# Tuning a nanobody against a sigma-70 region 2 domain

This nanobody covers a mostly helical surface, where a hydrophobic patch sits beside a tyrosine surrounded by charged and polar side chains. The target is an RNA polymerase sigma-70 region 2 domain-containing protein from a termite gut metagenome.

Target sequence: MNKPVEQNNIAKLIAEYQPRLKAFIRQRVSNKEDVEDILQDVFYQLIKAAENTLNPIEQVTAWLYKVTRNTTYQSWNNKT

Starting nanobody: QVQLQESGGGLVQAGGSLRLSCAASGSISSLIRVGWYRQAPGKLRELVAAISSRGRTDYADSVKGRFTISRDNAKNTVYLQMNSLKAEDTAVYYCNAVEFRYSSLYRYWGQGTQVTVSS

Predicted complex (target, then binder):
């Protein structure tokens, strides 16, 4: 059972997942600035979720990749 | 280190409008989140609105449809447009920013600006 994400461990999660999520985004997005913007937006959502005690993150790895896919897809739609 | 300066608070009648500004000493494009929190006497500080580097916005349910957060990267400033103000919006409003840098998460707070909504 995974523990809910806490405010005091968010920096460790970002440090651990940043290169992995960045690589995942780069497979789908070529513009370097867009990759960084998407990654920052994913971590924005992580901070928001960590502040939401009603719906704690149960499976942090799966959650991060799901959010990253969704944010990447949303970035595509917003460029039109 | 980022310094945040709020402005735009004051006294306003219910139904009125105010625009808060949060000026940052550095580029806001590198900040994961810039937002506004508020704290009324005897209550916990609560998130009001936040904006990401890409312009994703989030609002507290109590302010949706009335408040709009926006950013101006050229001026390194984030705004909170507050319309249809109610007495329950009375609080000290704080600008907050979050930065991930040097493998650490940094949180910056402004000193706060008072918003008072009279009947």
């Amino acid at each position: 059972m995974n523990k809910p994400v806490e405010q005091n461990n968010i920096a460790k999660l970002i440090a651990e997942y940043q290169p992995r999520l960045k690589a995942f985004i780069r497979q789908r997005v070529s513009n370097k600035e867009d990759v960084e913007d998407i990654l920052q937006d994913v971590f924005y959502q992580l901070i928001k979720a960590a502040e939401n005690t009603l719906n704690p993150i149960e499976q942090v790895t799966a959650w991060l990749y799901k959010v990253t896919r969704n944010t990447t897809y949303q970035s595509w739609n917003n460029k039109t | 280190q980022v310094q945040l300066q709020e402005s735009g608070g004051g006294l306003v009648q219910a139904g009125g409008s105010l625009r808060l500004s949060c000026a940052a000493s550095g580029s806001i494009s590198s900040l994961i989140r810039v937002g506004w929190y508020r704290q009324a006497p005897g209550k916990l500080r609560e998130l009001v609105a936040a904006i990401s580097s890409r312009g994703r916005t989030d609002y507290a349910d109590s302010v949706k449809g009335r408040f709009t957060i926006s950013r101006d990267n050229a001026k390194n400033t984030v705004y909170l447009q507050m319309n249809s103000l109610k007495a329950e919006d009375t609080a000290v409003y704080y600008c907050n920013a979050v930065e991930f840098r040097y493998s650490s998460l940094y949180r910056y707070w402004g000193q706060g600006t008072q918003v008072t909504v009279s009947s």

Numbering is sequential along each chain, and all mutations are in the binder. At the start, CDR1 rests I32 against target F43, Y44 and I47. CDR2 covers the target from D37 to K48, while CDR3 lays F100 and L105 over target I10, A11, I14 and A15. All structures and binding changes here are computed predictions, not measurements.

## 1. L31Y and D58T

Following L31Y and D58T, the complex shows severely impaired predicted binding. Binder L31 only grazes target Q40, but D58 hydrogen-bonds to target Y44 and forms a salt bridge with K48. Threonine cannot supply that charge, though the mutant has no reliable pose to show which mutation matters. Neither is kept.

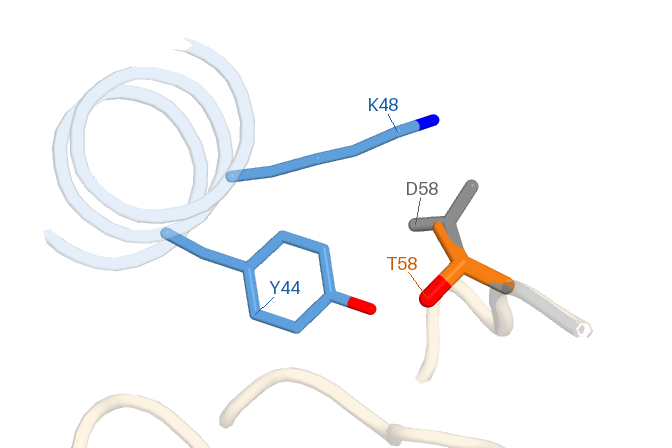
D58T near target Y44 and K48, overlaid on the earlier pose, with the old side chain gray, the new one orange and target residues blue. Dashes in these pictures mark polar contacts in a single prediction; the discussion ignores those that don't recur across predictions.

## 2. S53N and L105F

According to the structural model, S53N with L105F greatly decreases binding. Binder S53 originally hydrogen-bonds to target Q40, and L105 sits against target I10 and A11. Both replacements are larger and may crowd these sites, but the mutant cannot be placed with confidence. The starting design stays.

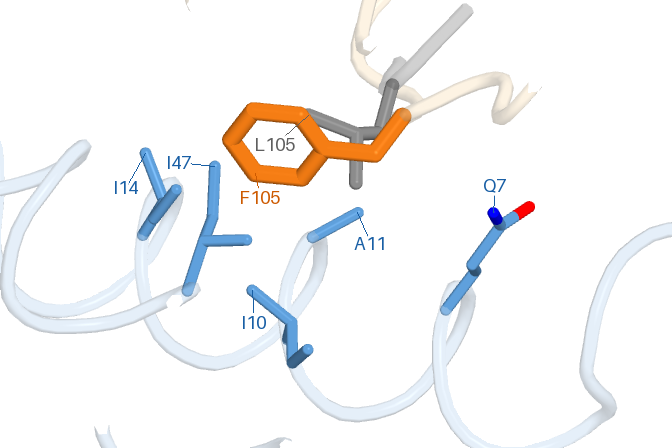
L105F among target I10, A11, I14 and I47.

## 3. R33Q and A50D

With R33Q and A50D in place, predicted binding rises. Binder Q33 still leans on target Y44 but gives up arginine's salt bridge to E51. Binder D50 hydrogen-bonds to Y44, as alanine's backbone does, and adds a salt bridge to target K48.

Elsewhere, binder Y37 loses its hydrogen bond to E51, and D58 loses contacts with Y44. Removing a positive charge and adding a negative one near K48 plausibly outweighs those losses. This becomes the best design so far.

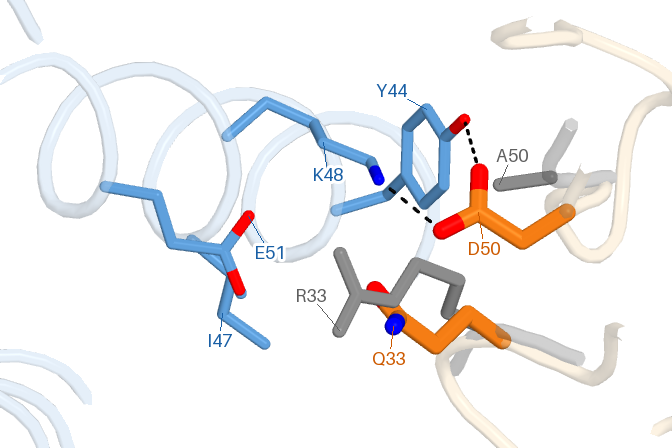
R33Q and A50D beside target Y44, I47, K48 and E51.

## 4. D50E and R107K

Following D50E and R107K, predicted binding is much weaker. Binder E50 retains aspartate's interactions with target Y44 and K48, while K107 loses arginine's salt bridge to target E51 and merely brushes Q7. Either that loss or the awkward fit of a longer acid could contribute, even though both charges are conserved. The pair is dropped.

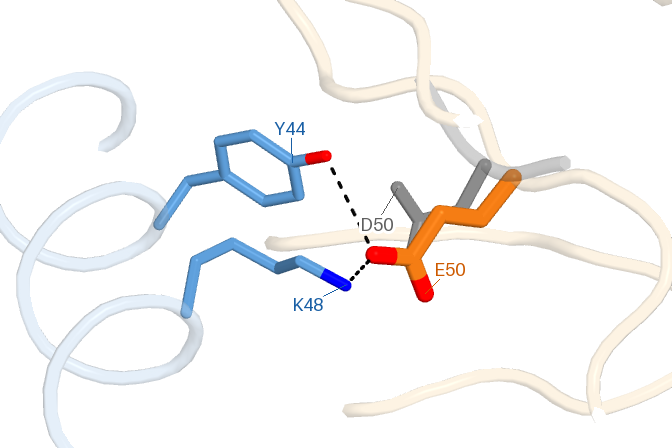
D50E beside target Y44 and K48.

## 5. S30G and D50A

The structural model has S30G with D50A decreasing binding. Binder position 30 skims target Q40 either way. A50 loses the salt bridge to target K48, as does binder D58, although D58 regains contacts with Y44. The lost charge pairing is the likelier cause, and neither mutation carries forward.

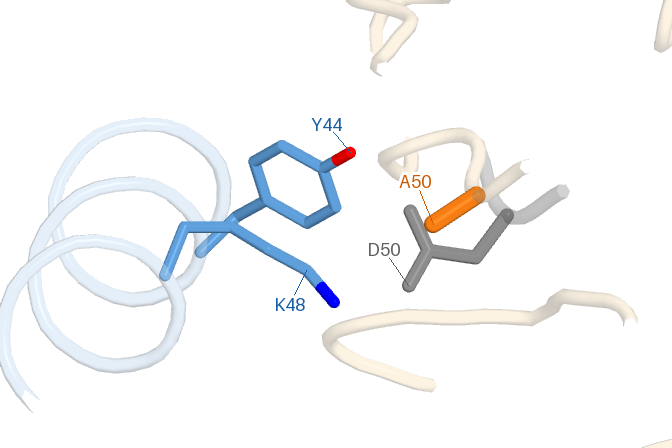
D50A beside target Y44 and K48.

## 6. S52T, R54M and D58G

With S52T, R54M and D58G in place, modelled binding rises. Binder T52 keeps serine's hydrogen bond to target D41 and its contact with Y44, and now also packs against D41. M54 retains arginine's contacts with target D37, I38, D41 and S75, adding T71 and Q74. Binder S53 gains a hydrogen bond to D37.

The salt bridges from binder D58 to target K48 and from binder R107 to target E51 both disappear, so closer CDR2 packing may more than pay for them. All three mutations enter the best design so far.

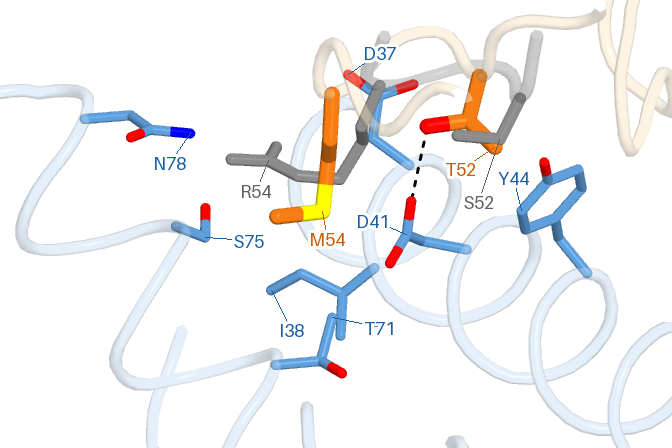
R54M and S52T with target D37, I38, D41, Y44, T71 and S75.

## 7. L31V and F100Y

Following L31V and F100Y, the complex is predicted to bind far less well. Binder L31 is peripheral, whereas F100 lies against target A11, I14, A15 and Q18. A hydroxyl may be unwelcome on that largely nonpolar patch, though there is no dependable pose to check. Both mutations are discarded.

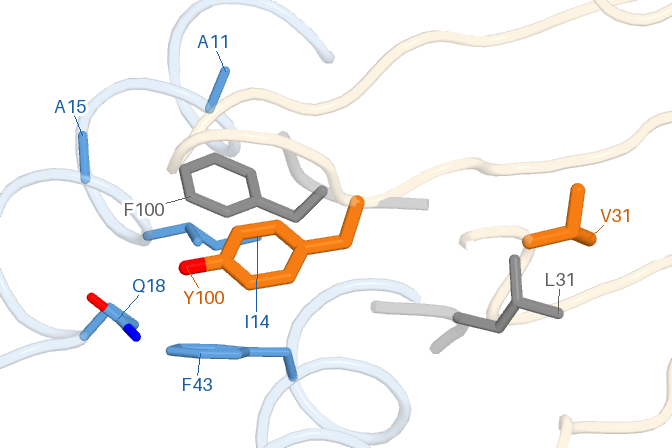
F100Y and L31V with target A11, I14, A15, Q18 and F43.

## 8. L31F, L105P and Y106P

According to the model, L31F, L105P and Y106P sharply decrease binding. Beforehand, binder L105 touches target I10, while L31 and Y106 make little or no contact. Consecutive prolines restrict the backbone and could distort CDR3, but the mutant's placement is uncertain. The best design so far stands.

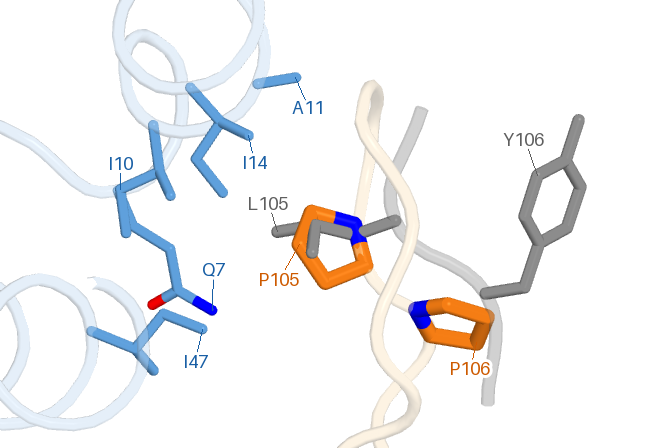
L105P and Y106P near target I10, A11, I14 and I47.

## 9. I32N, Q33I and R56Y

With I32N, Q33I and R56Y in place, predicted binding falls steeply. No convincing pose emerges. Before mutation, binder I32 covers target F43, Y44 and I47, Q33 touches Y44, and R56 pairs with target D41 and hydrogen-bonds to Q74. Making a hydrophobic contact polar and removing a salt bridge could both be costly, and none of the three is kept.

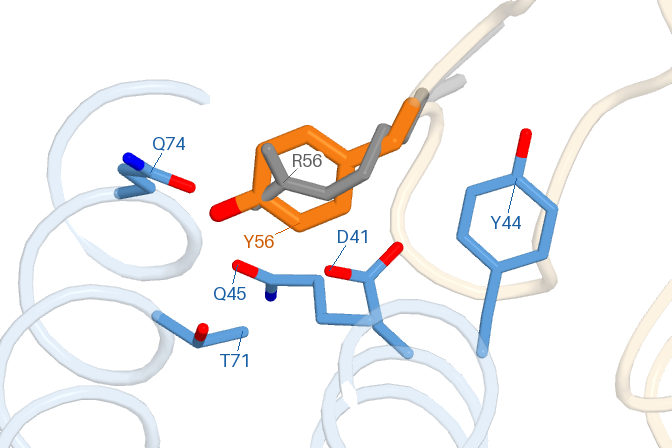
R56Y overlaid on the earlier pose, with target D41, Y44, Q45 and Q74.

## 10. S30A and L105M

Following S30A and L105M, computed binding is badly impaired. Binder position 30 loses its faint touch on target Q40, and position 105 moves from target I10 to I47. The pose shifts, bringing binder F100 to Q40 and pulling I32 off target F43, Y44 and I47. That lost hydrophobic contact may explain the result. The mutant is set aside.

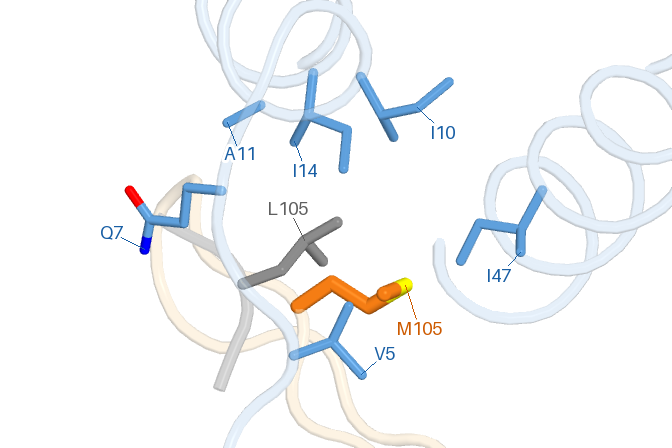
L105M among target V5, I10, A11, I14 and I47.

## 11. S103V and L105T

In the structural model, S103V with L105T strongly decreases binding. Binder position 103 stays marginal, while T105 gives up leucine's contact with target I10 and only grazes I14 and I47. The nanobody shifts, with F100 replacing I32 on target F43 and I47. Threonine may be too short and polar to hold CDR3 in position. Neither mutation stays.

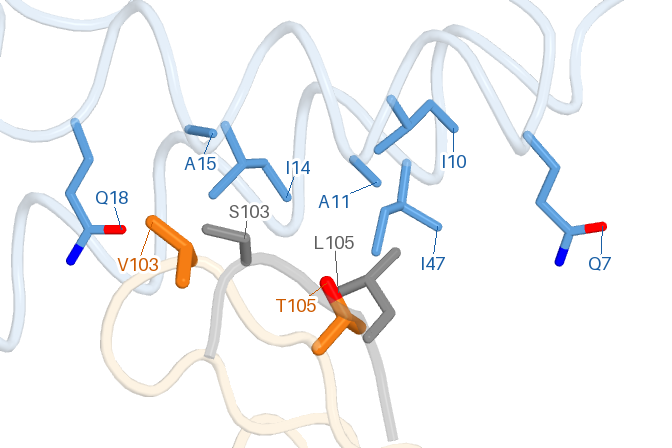
L105T and S103V with target I10, I14, A15, Q18 and I47.

## 12. D50Y, T52I and L105N

With D50Y, T52I and L105N in place, expected binding plunges. The binder loses the acid that pairs with target K48, the hydroxyl beside target D41 and the leucine against target I10. Any of these could matter, and without a trustworthy pose they cannot be separated. All three mutations are dropped.

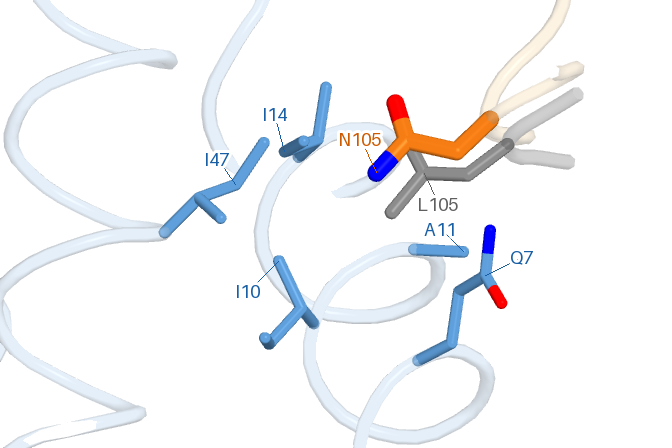
L105N overlaid on the earlier pose, near target I10, A11, I14 and I47.

## 13. L31E, S104F and Y106R

Following L31E, S104F and Y106R, the complex shows much poorer predicted binding. Binder E31 presses on target Q40, which leucine only brushes, but sits near the negative D37. F104 loses serine's slight contact with target A11, and position 106 remains unengaged.

In the shifted pose, binder I32 leaves its hydrophobic patch and R56 approaches the positive target K48. Repulsion and lost packing probably both contribute, and the mutant is not kept.

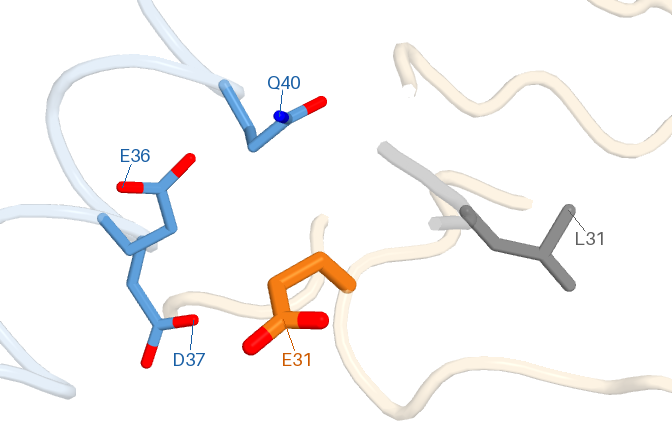
L31E near target E36, D37 and Q40, with the old binder overlaid on the new pose.

## 14. Q33S and E99Q

According to the structural model, Q33S with E99Q increases binding. Binder S33 rests on target Y44 just as glutamine does, and position 99 has no consistent target contact in either form. Binder L105 gains contact with target I14, but contacts at the mutated sites do not explain the improvement. This is now the best design so far.

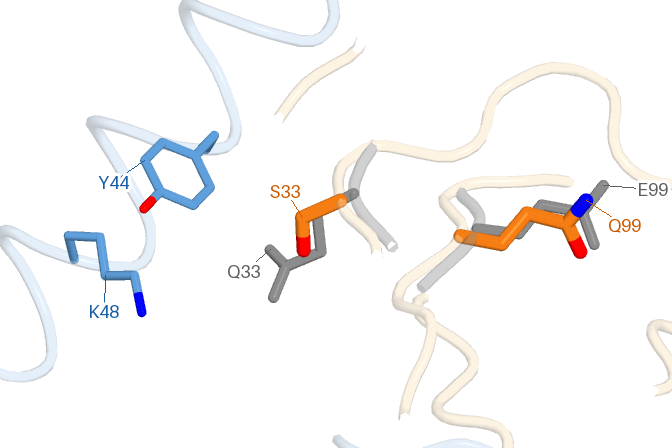
Q33S and E99Q with target Y44 and K48.

## 15. T52Y and R56T

With T52Y and R56T in place, predicted binding falls sharply. Both original binder residues engage target D41, T52 through a hydrogen bond and R56 through a salt bridge. Tyrosine may be too bulky, and threonine lacks arginine's reach and charge, though no reliable pose confirms this. Both are discarded.

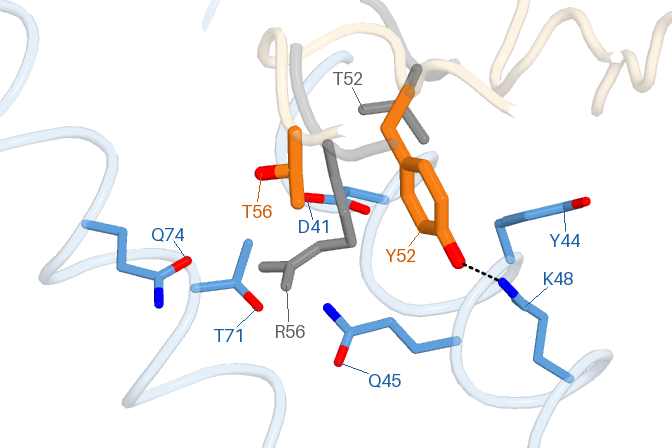
R56T and T52Y with target D41, Y44, Q45, K48 and Q74.

## 16. S33G and T57G

Following S33G and T57G, modelled binding is greatly impaired. Binder position 33 now scarcely reaches target Y44, and position 57 loses its light touch there. Binder R56 loses Y44 and its hydrogen bond to target Q74, and F100 loses target Q18, although S53 gains a hydrogen bond to target Q40. The glycines may loosen the support around Y44. Neither carries forward.

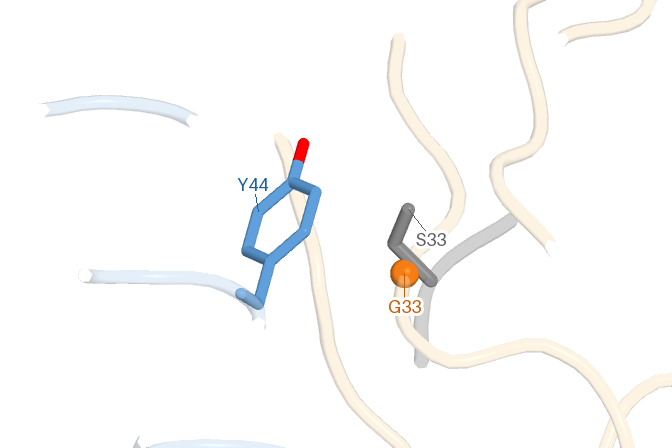
S33G beside target Y44.

## 17. T52L and R56H

The model predicts that T52L with R56H greatly decreases binding. The pose is uncertain, but leucine lacks the hydroxyl binder T52 offers target D41. Histidine, shorter and mostly neutral, seems a poor substitute for an arginine spanning target D41, Y44, Q45 and Q74. The best design so far is unchanged.

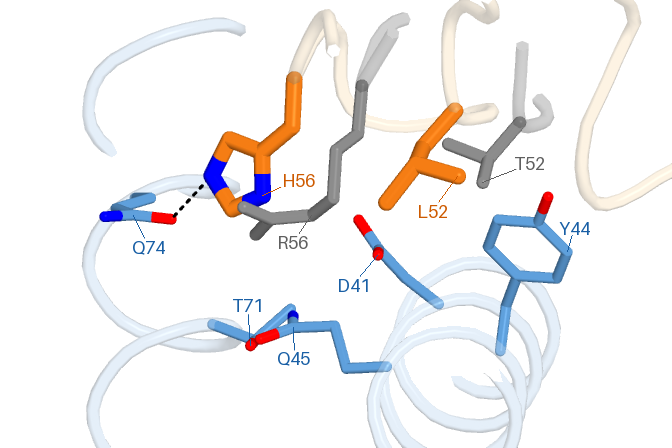
R56H and T52L with target D41, Y44, Q45 and Q74.

## 18. D50A, R56H and L105I

With D50A, R56H and L105I in place, computed binding drops a long way. The first two remove the binder's charged partners for target K48 and D41. The third reshapes a leucine that by now touches target I10, A11, I14 and I47 and shares a backbone hydrogen bond with V5. With no credible pose, blame cannot be assigned, and the set is dropped.

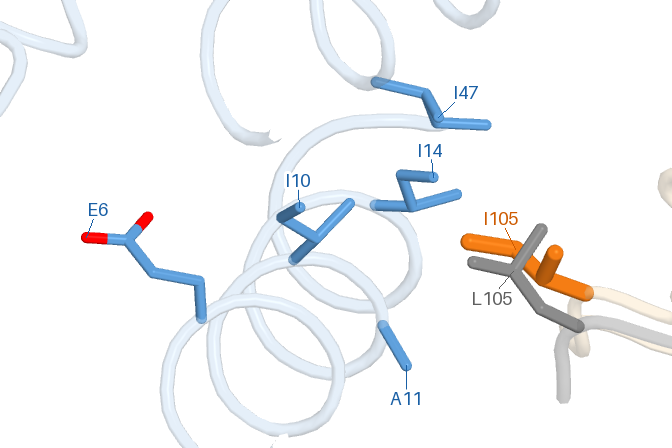
L105I among target E6, I10, A11, I14 and I47.

## 19. T52S, M54R and G58D

Following T52S, M54R and G58D, the complex shows weaker predicted binding. Binder D58 restores its salt bridge to target K48, but S52 packs less against target D41 and R54 loses target T71. The hydrogen bond from binder S53 moves to the backbone of target D37. This reverses mutant 6 and supports those mutations as a group, without singling one out. The reversal is not kept.

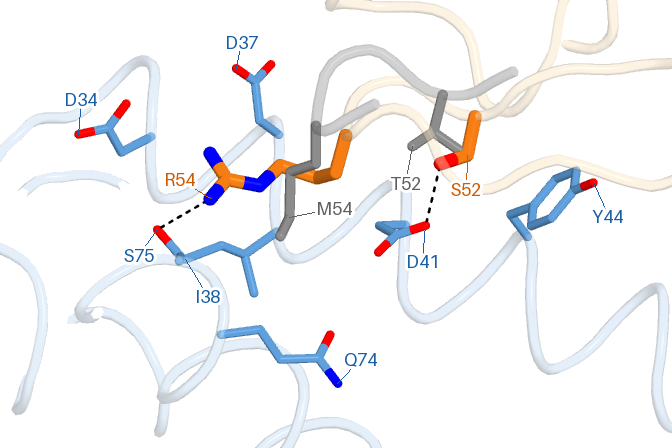
M54R and T52S with target D37, I38, D41, Y44 and S75.

## What this target wants from a binder

The best design overall is mutant 14, which carries R33S, A50D, S52T, R54M, D58G and E99Q relative to the start. Its predicted binding is far better, and its interface is modelled with confidence.

Final nanobody: QVQLQESGGGLVQAGGSLRLSCAASGSISSLISVGWYRQAPGKLRELVADITSMGRTGYADSVKGRFTISRDNAKNTVYLQMNSLKAEDTAVYYCNAVQFRYSSLYRYWGQGTQVTVSS

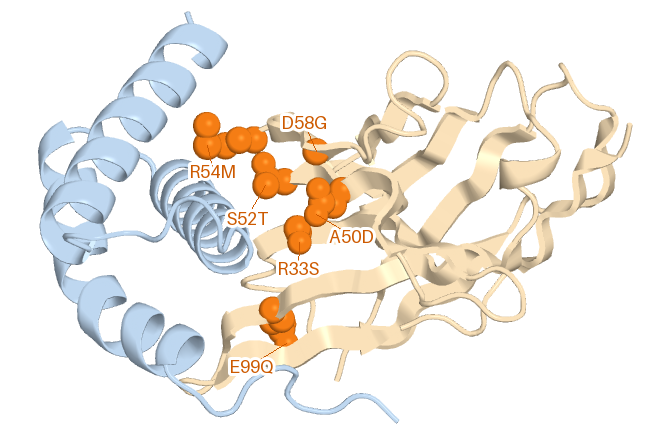
The final complex, with the target pale blue, the binder pale orange and side chains that differ from the start as orange spheres.

The predictions favor a binder that surrounds target Y44 and answers the charges on either side of it. That means aspartate at binder position 50 for target K48, and arginine at 56 with a small hydroxyl side chain at 52 for target D41. Binder S33 rests on Y44, S53 hydrogen-bonds to target D37, and M54 offers a flexible nonpolar chain to target I38 and T71.

They also favor hydrophobic cover alongside: binder I32 on target F43, Y44 and I47, F100 on target A11, I14 and A15, and L105 between target I10 and I47. Binder Y106, R107 and W109 add contacts along the target's N-terminal loop.

Every mutant combines mutations, so individual preferences remain inferences. Still, the predictions argue against bulky residues at binder position 52, glycines at 33 and 57 together, and replacing L31, R56 or L105, since every mutant that does so fares much worse. Some salt bridges are expendable: those from binder R33, D58 and R107 all disappear in steps that improve predicted binding.